Antibody Fv variants against UPF0146 protein OE_4661R

The Fv covered a glycine-containing loop on UPF0146 protein OE_4661R from Halobacterium salinarum, together with the arginines and nonpolar side chains around it. All structures here were predicted, and every change in binding was computed from them rather than measured.

Target: MTQPPTVAAVLAAHSRVVEVGIGARPDVAAALAERGCAVTATDIEACTVPETVRFVRDDVTDPERAVYEAADAVYALRCPPELQRAVVDVAGAVGAACYLTTLGGEPVVVPVSERRTVASGALFVARDA

Starting Fv: VH: QVQLQESGPGLVKPSETLSLTCTVSGFSGSISDAHWVRQAPGKGLEWLGVIDSDGKTRYNTPFTSRLTISVDTSKNQFSLKLSSVTAADTAVYYCARADEGAFDHWGQGTLVTVSS VL: EIVLTQSPDFQSVTPKEKVTITCRASQSYYHLAHWYQQKPDQSPKLLIKHTSTLESGIPSRFSGSGSGTDFTLTINSLEAEDAATYYCQQYGGGAFTFGQGTKLEIK

Numbering is sequential along each chain, and residues without a VH or VL label belong to the target. At the start, VH His35, VH Glu100 and VH Gly101 hydrogen-bonded to the backbone of Gly104 and Gly105, while VH Arg58, VL Tyr91 and VL Phe96 met Glu106. Acidic VH residues paired with Arg25, Arg78 and Arg115.

The first mutant combined VH Asp33Tyr in CDR-H1 with VH Ala98Thr in CDR-H3, where the original residues lay against Gly104 and Gly105, respectively. The pair was probably disfavored by the calculation and was dropped. The tyrosine touched both glycines and the threonine hydrogen-bonded to their backbone, so the contacts offered no clear explanation.

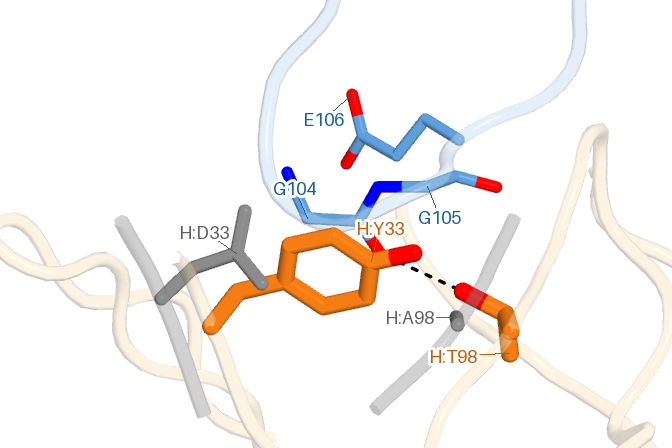
VH Ala98Thr and VH Asp33Tyr beside Gly104, Gly105 and Glu106, with old side chains gray, new ones orange and target residues blue. These views use one predicted model apiece and draw its polar contacts as dashes; the text goes by what most predictions agree on, which may be fewer bonds.

VH Gly29His and VH Ser30Gly replaced two CDR-H1 residues that had no lasting contact with the target. The modelled interaction got stronger, and this mutant became the baseline. The histidine grazed Gln3 and Ala119, settling against Pro4 in later models, while the glycine made no consistent contact. A change in loop shape may have helped, but neither replacement was tested alone.

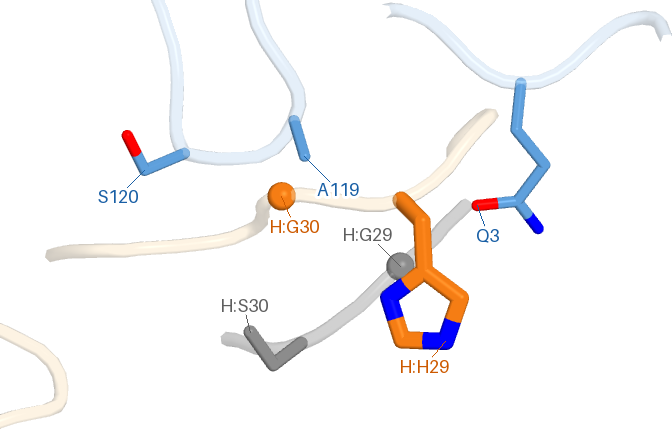
VH Gly29His and VH Ser30Gly with Gln3, Ala119 and Ser120.

VL His31Tyr changed a CDR-L1 residue that did not regularly reach the target. The calculation was indifferent, so the histidine stayed. The tyrosine found no steady partner either, which probably explains the result.

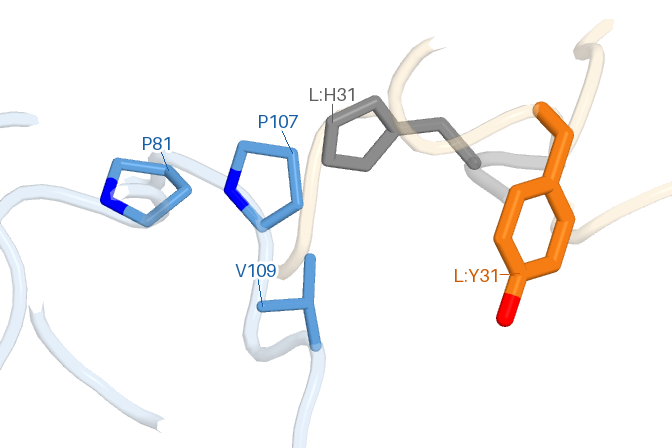
VL His31Tyr with Pro81, Pro107 and Val109.

VH Lys56Tyr replaced a CDR-H2 lysine that rested on Arg78 and Leu103. It was predicted to stabilize the complex and joined the baseline. The ring lay against Arg25 and Arg78, and removing a positive charge from beside two arginines was a likely source of the gain.

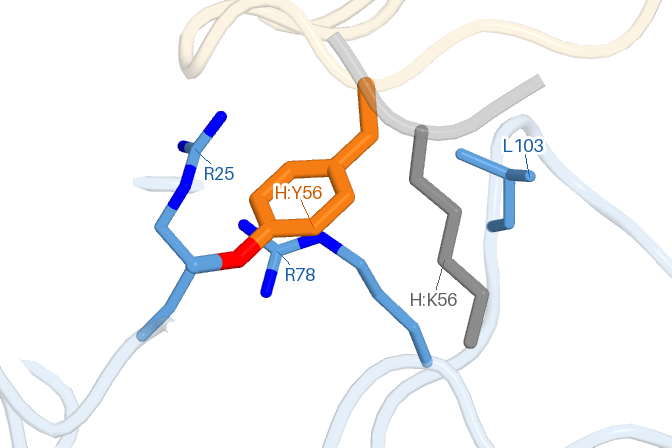
VH Lys56Tyr with Arg25, Arg78 and Leu103.

VH Ala98Tyr put an aromatic ring where alanine had touched Gly105. The modelled interaction became far weaker, and alanine was retained. The tyrosine still met Gly105, but VH Asp99 lost its salt bridge to Arg115 and VH Glu100 its backbone hydrogen bond to Gly105. The added bulk probably pushed CDR-H3 out of position.

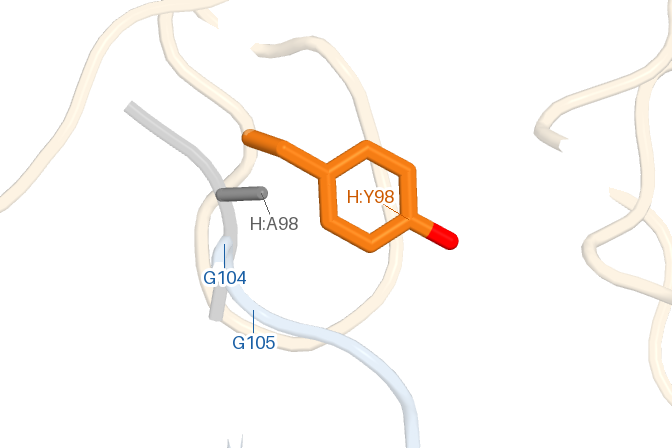
VH Ala98Tyr beside Gly104 and Gly105.

The next mutant paired VH His29Leu, at the Pro4 contact, with VH Asp54Tyr, at a CDR-H2 salt bridge to Arg78. Predicted stability hardly moved, and neither replacement was kept. The leucine still touched Pro4, while the tyrosine met Arg25 and Ser120 and formed a backbone hydrogen bond with Arg25. These contacts may have offset the loss of the Arg78 salt bridges from both VH Asp54 and VH Asp52.

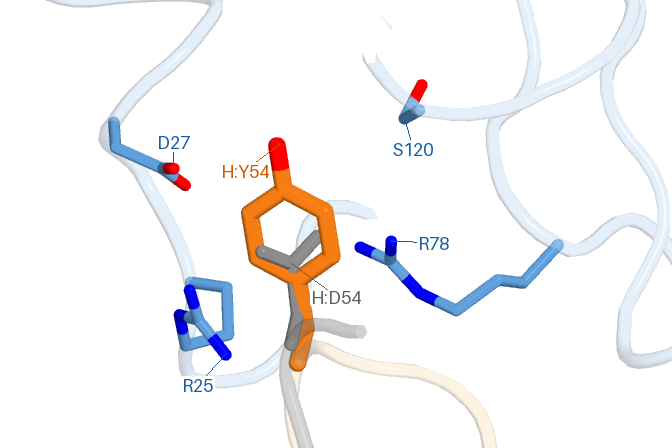
VH Asp54Tyr with Arg25, Asp27, Arg78 and Ser120.

VH Asp54Glu lengthened the same acidic partner of Arg78 by one carbon. The calculation rated it level with the baseline, which kept aspartate. Glutamate bridged both Arg25 and Arg78 but also approached Asp27, so repulsion may have cancelled the added attraction.

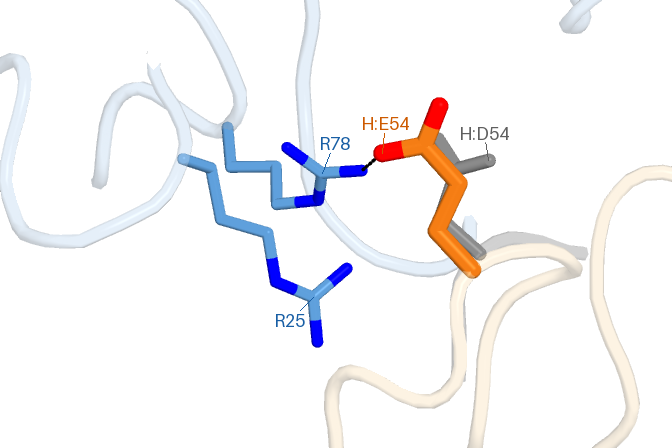
VH Asp54Glu with Arg25 and Arg78.

VH Tyr56Gln exchanged the ring lying on Arg25 and Arg78 for a neutral amide. The modelled interaction was about as strong as before, and tyrosine remained. Glutamine touched only Arg78, suggesting that the earlier gain here owed more to losing the lysine's charge than to aromatic packing.

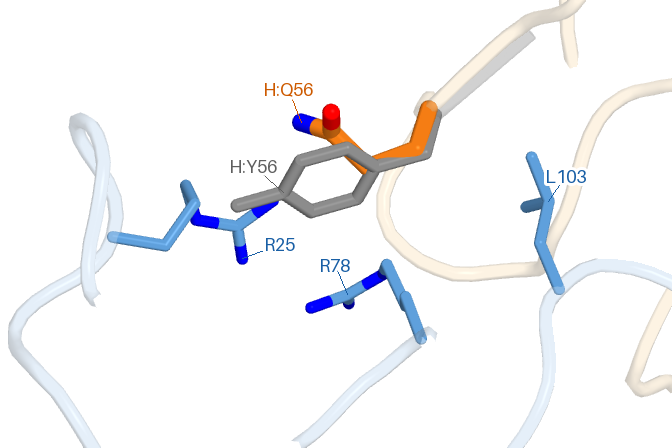
VH Tyr56Gln with Arg25, Arg78 and Leu103.

VH Glu100Trp replaced a CDR-H3 residue that paired with Arg115, touched Phe124 and shared a backbone hydrogen bond with Gly105. It was predicted to be roughly neutral and was not adopted. Tryptophan kept the backbone bond, contacted Pro107, Val108, Val112 and Phe124, and hydrogen-bonded to the Val108 backbone. The wider contact apparently just made up for the missing salt bridge.

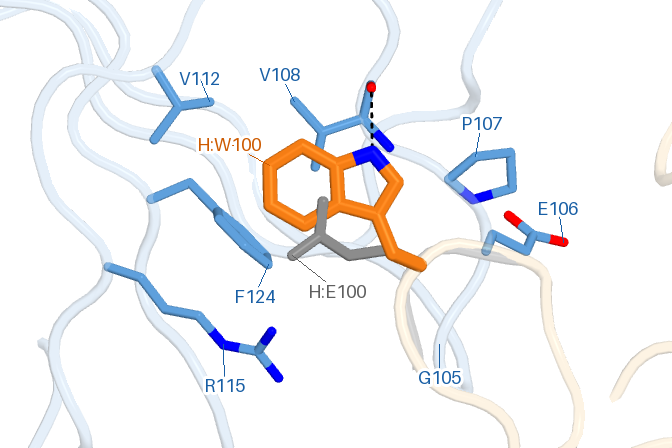
VH Glu100Trp with Gly105, Pro107, Val108, Val112, Arg115 and Phe124.

VH Arg58Trp changed the CDR-H2 arginine that lay along Leu103 and formed a salt bridge with Glu106. The calculation strongly disfavored it, so arginine stayed. Tryptophan only brushed Leu103 and had no charge to offer Glu106, which probably left that acid poorly compensated within the interface.

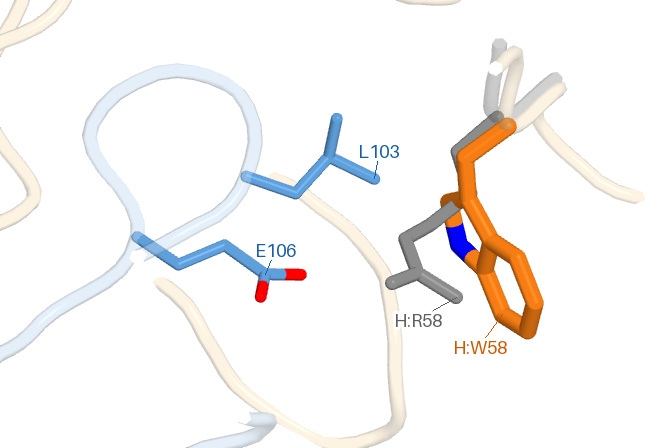
VH Arg58Trp with Leu103 and Glu106.

VH Asp99Trp replaced the other CDR-H3 acid paired with Arg115. It was predicted to destabilize the complex and was discarded. The ring reached Ala122, but the salt bridge was gone, VH Glu100 left Phe124 and VH His29 left Pro4. A small nonpolar contact seemed a poor exchange for these.

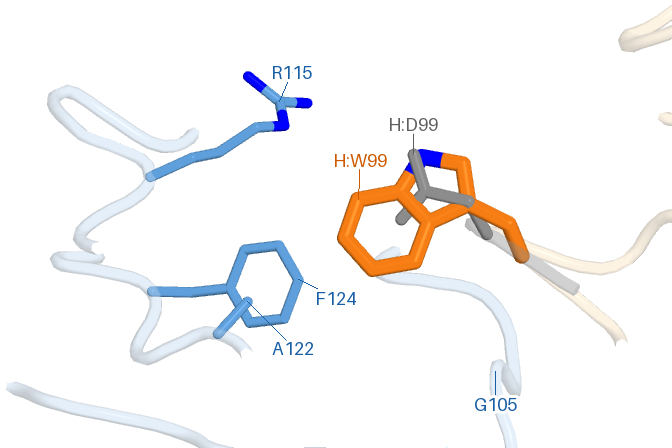
VH Asp99Trp with Gly105, Arg115, Ala122 and Phe124.

VH His29Asn, at the Pro4 contact, came together with VL Tyr30Phe, where tyrosine rested on Pro81 and Val109. The modelled interaction was essentially unchanged, and the baseline stood. Asparagine shifted to Gly121, while phenylalanine kept both of the tyrosine's contacts and added Glu82, suggesting that the hydroxyl was dispensable.

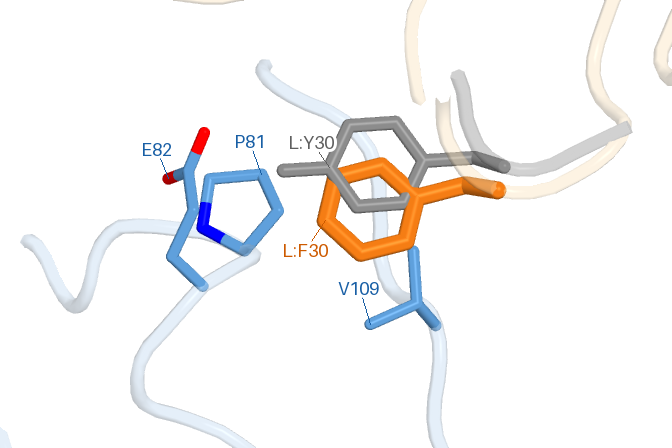
VL Tyr30Phe with Pro81, Glu82 and Val109.

VH Glu100Gln swapped acid for amide at the position contacting Gly105, Arg115 and Phe124. The calculation favored it, and it entered the baseline. Glutamine gave up the salt bridge but kept the other two contacts, touched Pro107 and hydrogen-bonded to the Val108 backbone. Unlike glutamate, its side chain can donate a hydrogen bond. Tryptophan had bonded to Val108 without a net gain, so glutamine's smaller, more polar side chain may also have mattered.

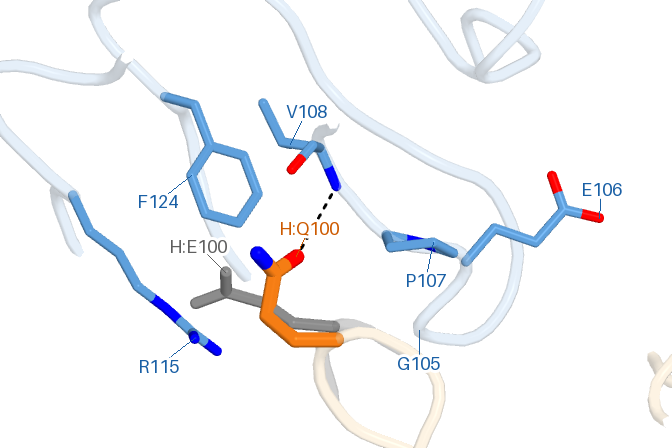
VH Glu100Gln with Gly105, Pro107, Val108, Arg115 and Phe124.

VH His29Tyr and VL Tyr30Val changed the histidine beside Pro4 and the ring over Pro81 and Val109. Together they made little difference to predicted stability, and neither was carried forward. The new tyrosine touched Pro4 and Thr117, whereas valine fell out of regular contact. A gain at one site may have masked a loss at the other, or both may have mattered little.

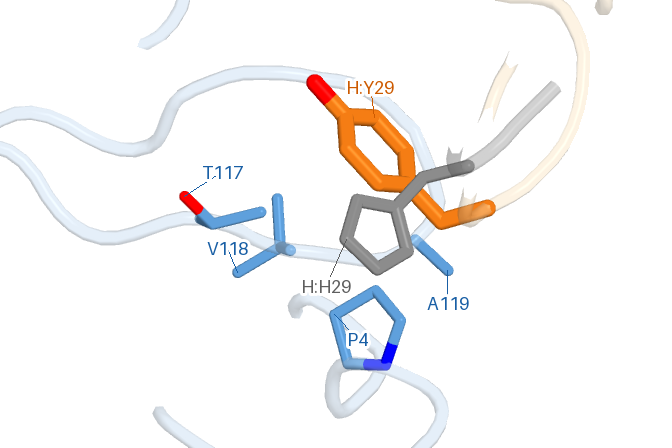
VH His29Tyr with Pro4, Thr117, Val118 and Ala119.

The best design carried VH Gly29His, VH Ser30Gly, VH Lys56Tyr and VH Glu100Gln. Its modelled interaction was far stronger than that of the starting Fv, and its interface was predicted with confidence.

Final Fv: VH: QVQLQESGPGLVKPSETLSLTCTVSGFSHGISDAHWVRQAPGKGLEWLGVIDSDGYTRYNTPFTSRLTISVDTSKNQFSLKLSSVTAADTAVYYCARADQGAFDHWGQGTLVTVSS VL: EIVLTQSPDFQSVTPKEKVTITCRASQSYYHLAHWYQQKPDQSPKLLIKHTSTLESGIPSRFSGSGSGTDFTLTINSLEAEDAATYYCQQYGGGAFTFGQGTKLEIK

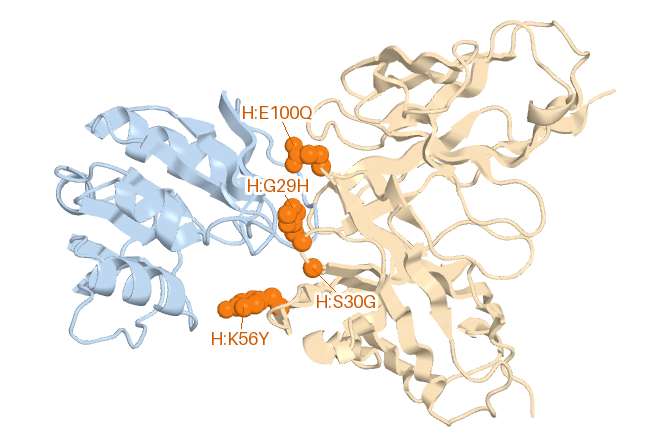
The whole final complex, with the target pale blue, the Fv pale orange and side chains that differ from the start as orange spheres.

Overall, the predictions favored a binder that held the Gly104 and Gly105 backbone through VH His35 and CDR-H3, with VL Tyr91 and VL Phe96 against Glu106, although that histidine and those two rings were never varied. They favored a small residue at VH 98, arginine at VH 58 for Glu106, and aspartate at VH 99 for Arg115. Glutamine did best at VH 100, and a neutral residue suited VH 56, beside the acids facing Arg25 and Arg78. VH 29, VH 54, VL 30 and VL 31 were tolerant in the combinations tried. The changes predicted to be worth avoiding were bulk at VH 98, positive charge at VH 56, and trading the salt bridges at VH 58 or VH 99 for large aromatic rings.